# Fitting a nanobody to a CRM domain

A glutamate sits on a helix of our target, a CRM domain-containing protein from Desulfurococcaceae. The starting binder, a 121-residue nanobody, gathers its CDR2 loop around this residue with hydrogen bonds from both backbone and side chain. All structures and binding changes described here come from computation, and none has been measured in the lab.

Target sequence: MRKKERKVGEVLSEPARVRLGKNGINENVLNEIKRHLDEEKIIKVKVLKSLIKMGYEVNQVAEEVASALNAEIIDVRGHTFTLRSKPKRS

Starting nanobody: QVQLQESGGGLVQAGGSLRLSCAASGRISRIVNMGWYRQAPGKERELVATIYNAGSIYYADSVRGRFTIARDNAKNTVYLQMNSLNPEDTAVYYCNAFFLNEVSGRFKTYWGQGTQVTVSS

Structure prediction before any mutation:
Amino acid sequence: MRKKERKVGEVLSEPARVRLGKNGINENVLNEIKRHLDEEKIIKVKVLKSLIKMGYEVNQVAEEVASALNAEIIDVRGHTFTLRSKPKRS
Amino acid sequence: QVQLQESGGGLVQAGGSLRLSCAASGRISRIVNMGWYRQAPGKERELVATIYNAGSIYYADSVRGRFTIARDNAKNTVYLQMNSLNPEDTAVYYCNAFFLNEVSGRFKTYWGQGTQVTVSS
């Protein structure tokens, strides 16, 4: 069974699928990001200003989410980052 | 199956120090973060400090410079060194851990039962 493949350019031109707000990297949002990666292999995430005001930096949030999900960061721009699934032997 | 065991709370004079420990046991994988929250009577539970898997550390403004969080990955244990304590630090301190629950396949948040820290003036 083949999962839907998306081109990076398509994802980068679309609105973010998931937003991280003042509740940070929590159960609901992390499992939602994981679901998108499992199903579509790529996801764009937006870091809302409310989280940034708490002292979080977009690059650091991207690193922590990618590490937790064993995913590759393929873009960081503005207040968004985009992840792609790694092969299981990363 | 996963349990968080806190220790190190107690009564201390203002200006003193305490070190809290929290050990996580059970099957643990893909840790997102471990850390500490606190709740004083009549107040909302608030973040004190957390350390993320990739090494990012965040502190509440009220404890920055006085508290230090560290993690021992070999023991799945997080520590909170609390220096220069003042009465406003009096609260129940809760260990918190966020990681993959292997049975459900979902990331889940786990909480300890809390340890009392009381700072007398």

Residues are numbered sequentially along each chain, not by an antibody scheme, which makes that glutamate Glu64. Nearby, the nanobody's Tyr52 rests against target Ile25 and Tyr56. CDR3 sets Phe98 against target Ile25, Asn26, Glu27 and Leu30, and Phe107 against Leu30, Lys34 and Leu69. Each variant is made from the best design so far, called the reference, and compared with it.

## Gly55Phe

Built from the starting nanobody, the Gly55Phe variant is predicted to be the weaker binder. The backbone of Gly55, in CDR2, hydrogen-bonds to target Glu64, whereas phenylalanine only grazes that residue. Glycine allows backbone shapes that other residues find costly, which may help the loop fit here. Gly55 stays.

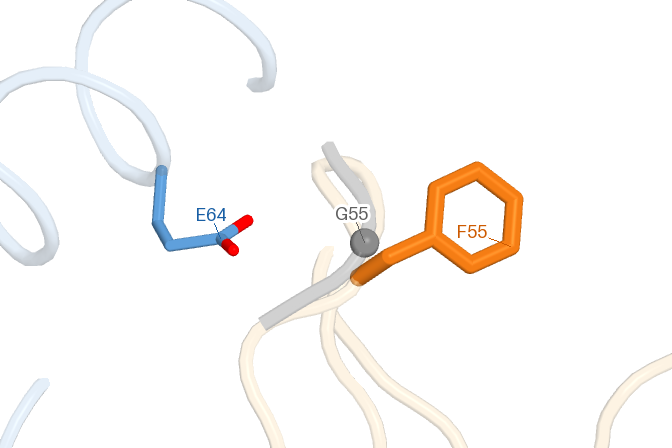
Gly55Phe beside target Glu64, with the old side chain in gray, the new one in orange and the target in blue. Only one of the repeated predictions is pictured each time, with dashes for its possible hydrogen bonds; the description keeps to bonds found in a majority of the models.

## Ala54Leu

The model says Ala54Leu strengthens the interface. Alanine at this CDR2 position touches only target Glu64. Leucine keeps that contact and its backbone hydrogen bond while reaching Glu63 and Ser67, so the gain probably comes from covering more of the helix. Although binder Thr109 loses a hydrogen bond to target Glu27, this variant becomes the reference.

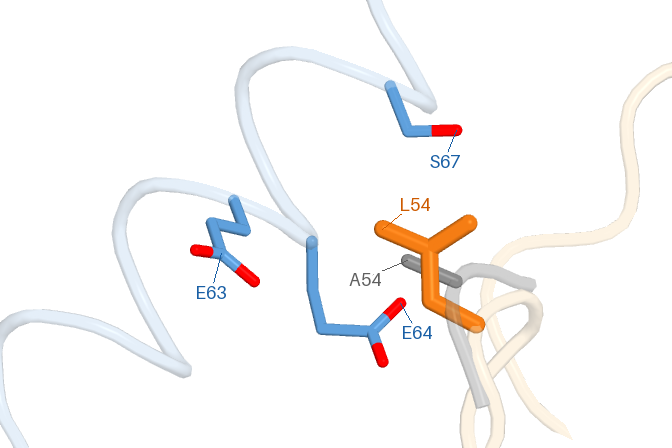
Ala54Leu with target Glu63, Glu64 and Ser67.

## Tyr58His

For the binder carrying Tyr58His, predicted association is on par with the reference. This CDR2 tyrosine lies against target Met54 and Tyr56, and the smaller histidine retains only Tyr56. The methionine contact therefore seems to contribute little. The reference keeps Tyr58.

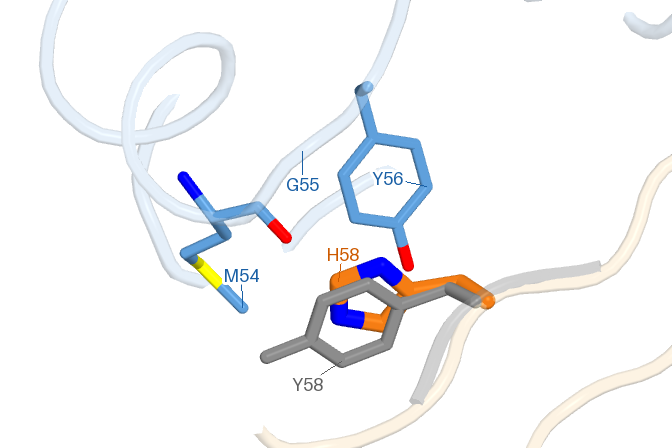
Tyr58His with the target's Met54, Gly55 and Tyr56.

## Leu54Pro, Tyr58Phe and Arg106Thr

Together, Leu54Pro, Tyr58Phe and Arg106Thr are expected to leave the nanobody far less able to bind. Pro54 gives up target Glu63 and Ser67, and the backbone hydrogen bonds to Glu64 disappear at binder positions 53, 54 and 56. Phe58 only brushes target Tyr56, while Thr106 in CDR3 preserves the contact with target Asn31.

Proline has no backbone NH to donate and restricts loop shape, making it the likeliest culprit, though it is not tested alone. None of these substitutions is kept.

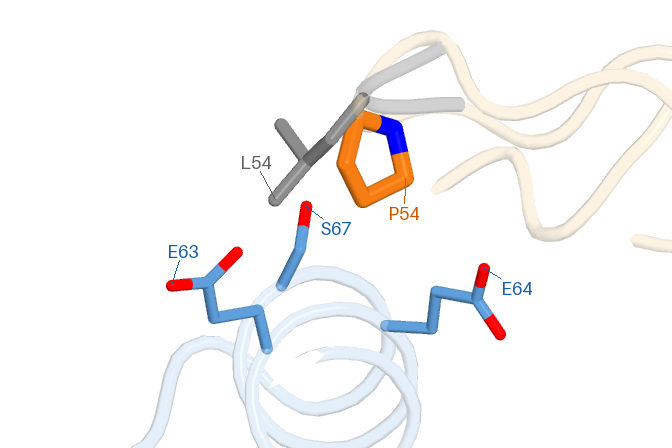
Leu54Pro with target Glu63, Glu64 and Ser67.

## Phe98Leu

The Phe98Leu variant is computed to be a stronger binder than the reference it is built from. Leucine at this CDR3 position keeps target Asn26 and Glu27 but lets go of Ile25 and Leu30. Elsewhere, binder Val32 in CDR1 gains contact with target Leu30 and Ala68, and Phe107 trades target Lys34 for Glu27. The smaller side chain may let its neighbors settle more comfortably against the target. Leu98 is carried forward.

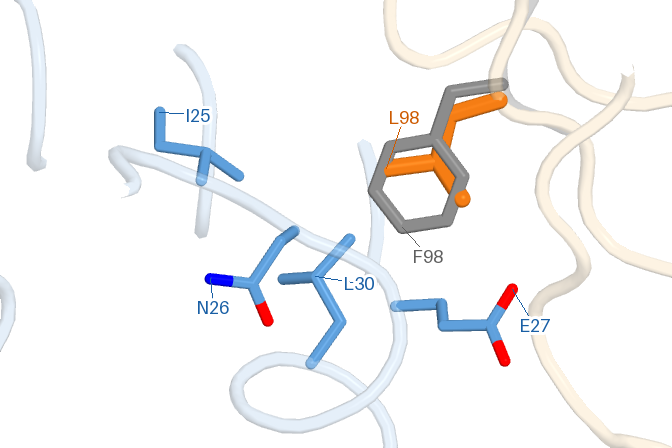
Phe98Leu with target Ile25, Asn26, Glu27 and Leu30.

## Asn53His, Gly55Met and Leu98Phe

According to the model, Asn53His, Gly55Met and Leu98Phe greatly weaken the interface. In CDR2, His53 loses asparagine's hydrogen bonds to target Glu64 and Ser67. Met55 hardly meets Glu64, much like glycine in the current reference. Phe98 recovers its old contacts, while binder Val32 loses target Ala68, and Phe107 shifts its packing from target Glu27 and Asn31 to Lys34.

Undoing the helpful leucine probably explains part of the loss, but the CDR2 changes may add to it. The reference stands.

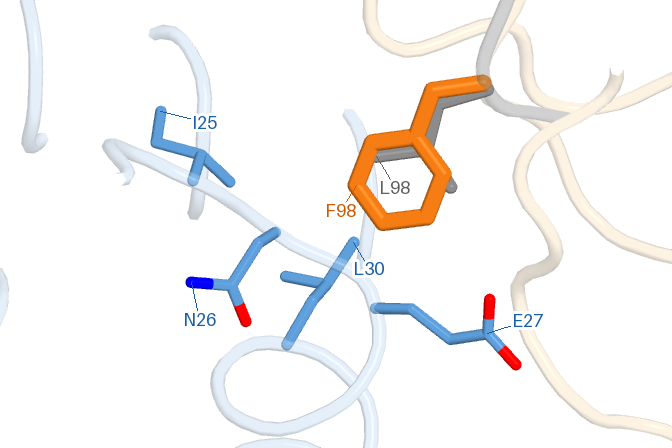
Leu98Phe with target Ile25, Asn26, Glu27 and Leu30.

## Phe107Leu

With Phe107Leu, modelled association is strongly disfavored relative to the reference. The CDR3 phenylalanine spans target Glu27, Leu30 and Asn31 on one helix and Ala68 and Leu69 on another. Leucine holds only Leu30 and Asn31, including the backbone hydrogen bond to Asn31.

The losses spread: binder Arg30 drops its hydrogen bond to the backbone of target Ala68, Val32 leaves target Leu30, and Arg106 leaves target Asn31. The broad ring appears to anchor this whole region, and it stays.

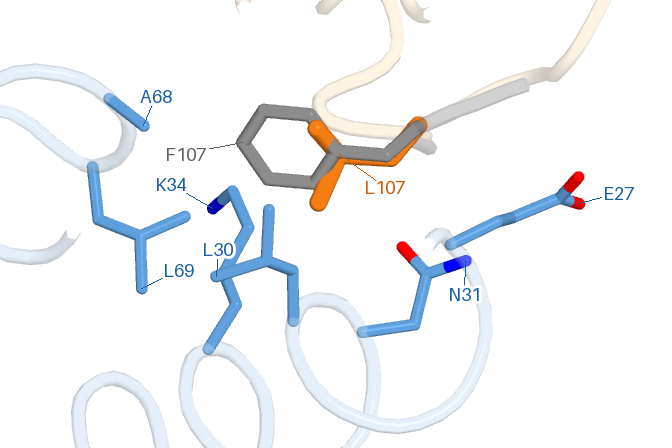
Phe107Leu with target Glu27, Leu30, Asn31, Lys34, Ala68 and Leu69.

## Asn53Lys

Asn53Lys is predicted to leave the nanobody about as able to bind as before. Lysine gives up the hydrogen bond to target Ser67 but keeps the backbone bond to Glu64. This suggests that the backbone matters more than the side chain here, and a positive charge near the acidic helix brings no evident net benefit. Asn53 is retained.

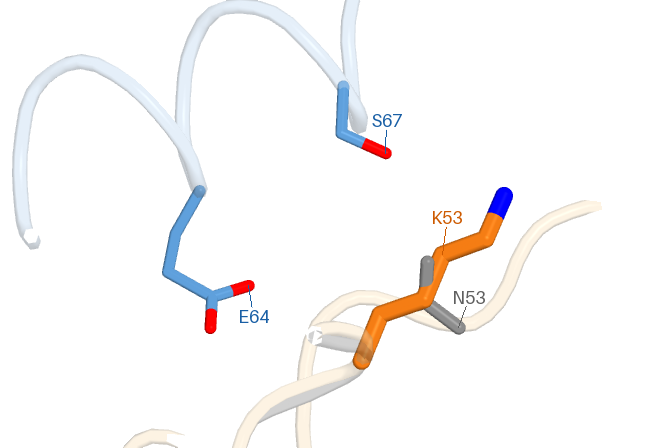
Asn53Lys with target Glu64 and Ser67.

## Tyr58His, Leu98Arg and Phe107Ser

Built from the reference, the variant with Tyr58His, Leu98Arg and Phe107Ser is predicted to be by far the weaker binder. The model cannot place it reliably on the target, so its contacts are unknown. Tyr58His is roughly neutral in its earlier test, which points toward CDR3: serine removes the ring bridging the target helices, and arginine puts a long, charged chain where leucine meets target Asn26 and Glu27. The variant is set aside.

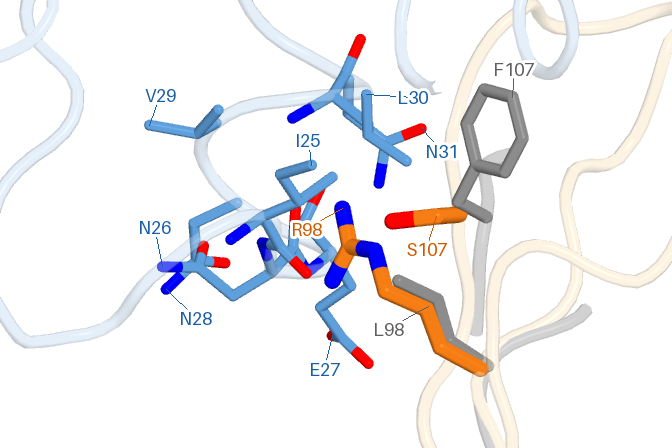
Phe107Ser and Leu98Arg, with the variant laid onto the earlier design's pose, beside target residues Ile25 through Asn31.

## Tyr59Gln

The model says Tyr59Gln leaves the interface essentially intact. This CDR2 tyrosine only skims target Met54, and glutamine makes no lasting contact, as one might expect at the edge of a site. The reference is unchanged.

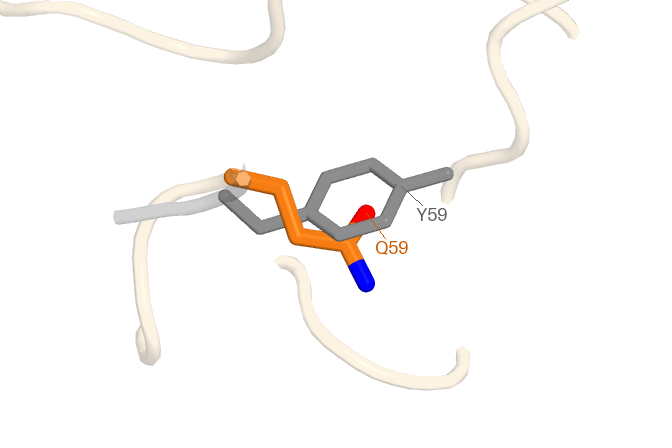
Tyr59Gln, with no target residue close enough to be drawn.

## Arg30Asp, Leu54Phe and Lys108Ser

For the binder carrying Arg30Asp, Leu54Phe and Lys108Ser, computed association is heavily disfavored. Arg30 in CDR1 lies against target Ala68 and hydrogen-bonds to its backbone, while the short, acidic aspartate finds no stable partner. Phe54 keeps only target Ser67, losing Glu63 and Glu64. Binder Asn53 also loses its hydrogen bonds, and Val32 parts from target Leu30.

Position 108 in CDR3 is at the fringe of target Glu27 both before and after, so the other two substitutions are the likelier causes. None is kept.

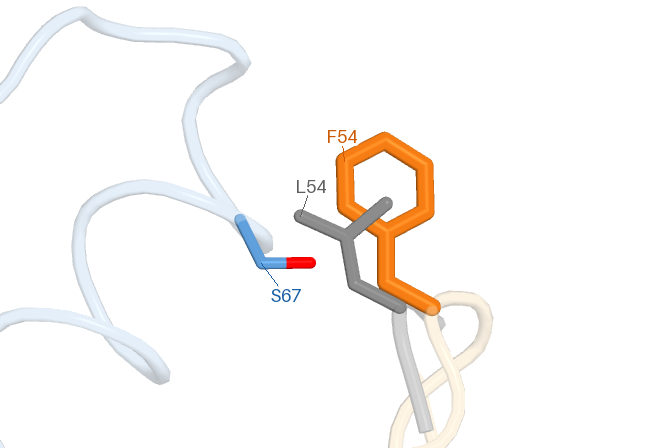
Leu54Phe near target Ser67, with the old binder laid onto the new pose.

## Ser56Thr, Leu100Phe and Gly105Lys

Ser56Thr, Leu100Phe and Gly105Lys are expected to leave the nanobody better able to bind. Thr56 in CDR2 has a hydroxyl like serine and preserves the hydrogen bonding and packing with target Glu64. In CDR3, Leu100 has no steady partner, but Phe100 reaches target Lys34, whose long hydrocarbon stem can suit an aromatic ring. Position 105 only grazes Lys34 either way.

The new ring contact is a plausible source of the gain, although the variant does not isolate it. All three substitutions enter the reference.

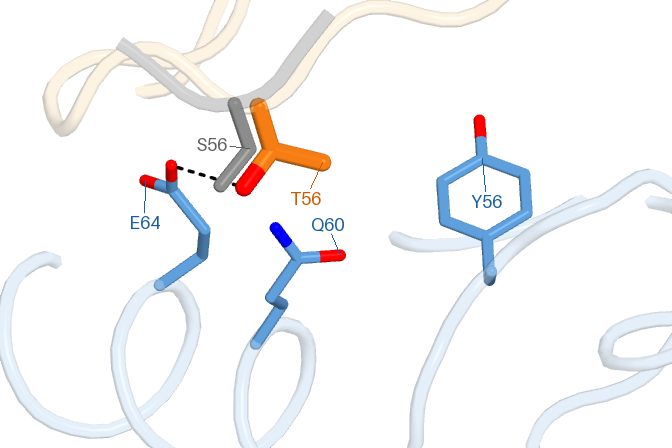
Ser56Thr with target Tyr56, Gln60 and Glu64.

## Leu98Phe, Phe100Trp and Arg106Gly

Made from this new reference, the variant with Leu98Phe, Phe100Trp and Arg106Gly is modelled as the weaker binder. Phe98 again reaches target Ile25 and Leu30, Trp100 stays against Lys34, and Gly106 nearly loses Asn31. Binder Arg30 and Val32 no longer nestle against target Ala68, and a new salt bridge from binder Lys108 to target Glu27 is evidently not enough to compensate. The result fits a preference for leucine at 98, though the other substitutions may contribute. The reference holds.

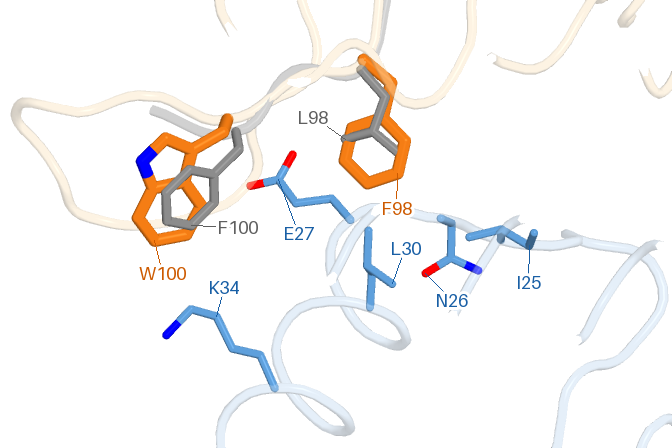
Leu98Phe and Phe100Trp with target Ile25, Asn26, Glu27, Leu30 and Lys34.

## Tyr52Lys

In the model, Tyr52Lys weakens the interface. Lysine at this CDR2 position still touches target Ile25 and Glu64, but loses both the packing and the hydrogen bond with target Tyr56. A flexible, charged chain seems a poor replacement for the ring, even beside a glutamate. Tyr52 stays.

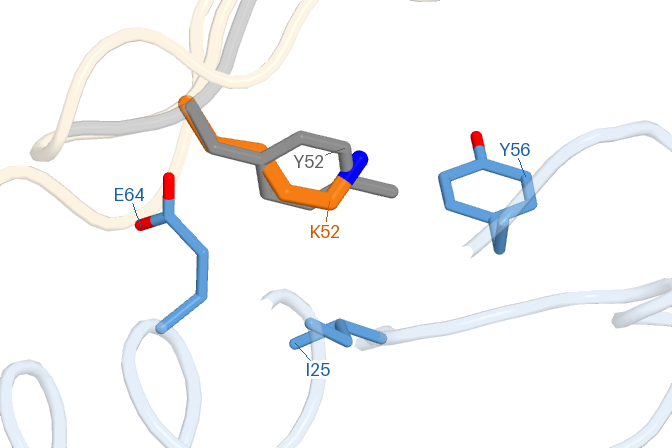
Tyr52Lys with target Ile25, Tyr56 and Glu64.

## Tyr58Phe, Phe100His and Phe107Val

With Tyr58Phe, Phe100His and Phe107Val, predicted association is disfavored relative to the reference. Phe58 keeps target Met54 and Tyr56, but His100 only brushes Lys34 and Ala68. Val107 touches target Glu27 and Leu30 and keeps its backbone bond to Asn31, yet falls short of Ala68 and Leu69. Binder Arg30 again loses its hydrogen bond to Ala68, and Leu98 loses target Glu27.

The pattern resembles Phe107Leu and suggests the missing ring is involved, though the contacts do not explain why this loss is smaller. Nothing is carried forward.

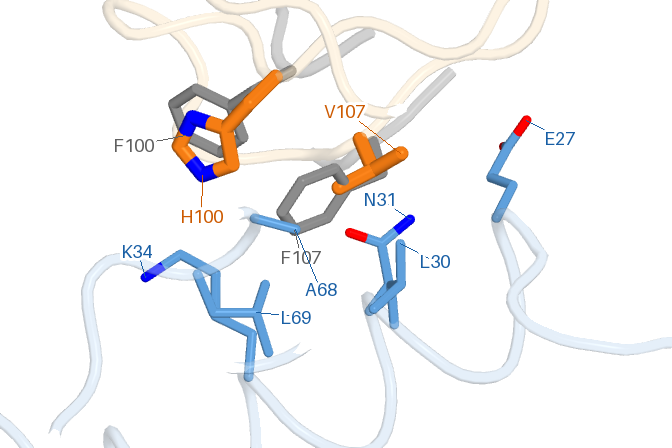
Phe107Val and Phe100His with target Glu27, Leu30, Asn31, Lys34, Ala68 and Leu69.

## Tyr52Phe

Tyr52Phe is expected to leave the nanobody about as able to bind as the reference. Phenylalanine loses the hydrogen bond to target Tyr56 but still sits against Ile25, Tyr56 and Glu64, while binder Phe107 picks up target Lys34. Taken with Tyr52Lys, this suggests that the ring matters more than its hydroxyl. The reference keeps tyrosine.

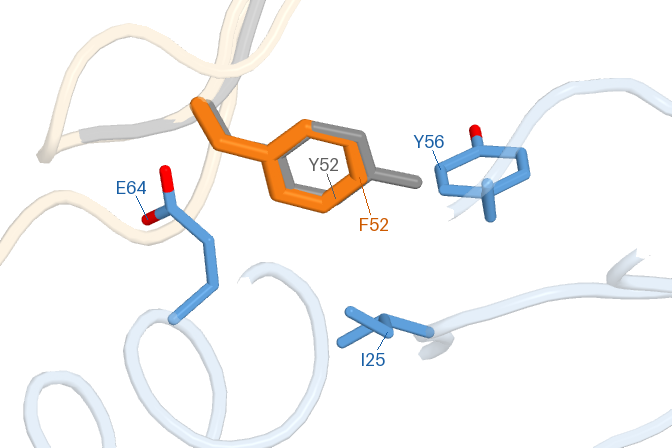
Tyr52Phe with target Ile25, Tyr56 and Glu64.

## What this target wants

The best design overall carries Ala54Leu, Ser56Thr, Phe98Leu, Leu100Phe and Gly105Lys. It is predicted to bind far better than the starting nanobody, and its interface is modelled with confidence.

Final nanobody: QVQLQESGGGLVQAGGSLRLSCAASGRISRIVNMGWYRQAPGKERELVATIYNLGTIYYADSVRGRFTIARDNAKNTVYLQMNSLNPEDTAVYYCNALFFNEVSKRFKTYWGQGTQVTVSS

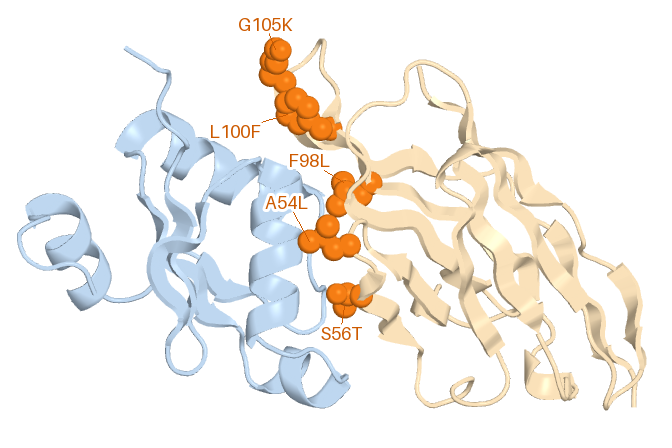
The whole final complex, with the target in pale blue, the binder in pale orange and the side chains that differ from the start as orange spheres.

Around target Glu64, the predictions favor a CDR2 loop whose backbone, from positions 53 to 56, is available for hydrogen bonding. That loop does best with leucine at 54 lying along the helix and glycine at 55, and it keeps a small hydroxyl side chain at 56. Binder position 52 wants an aromatic ring against target Ile25 and Tyr56, while positions 53, 58 and 59 each tolerate a different side chain.

Across the rest of the site, the predictions favor phenylalanine at binder position 107, bridging target Leu30 and Asn31 to Ala68 and Leu69, with binder Arg30 and Val32 meeting Ala68 as well. Leucine is preferred to phenylalanine at 98, even though it touches less of the target. Phenylalanine at 100, against target Lys34, is favored as part of a group with Thr56 and Lys105.

The clearest things to avoid in the binder are shrinking Phe107, replacing the ring at 52 with lysine, and putting phenylalanine at 55 or 98. Proline or phenylalanine at 54 and aspartate at 30 also look unfavorable, although that evidence comes only from variants with several substitutions.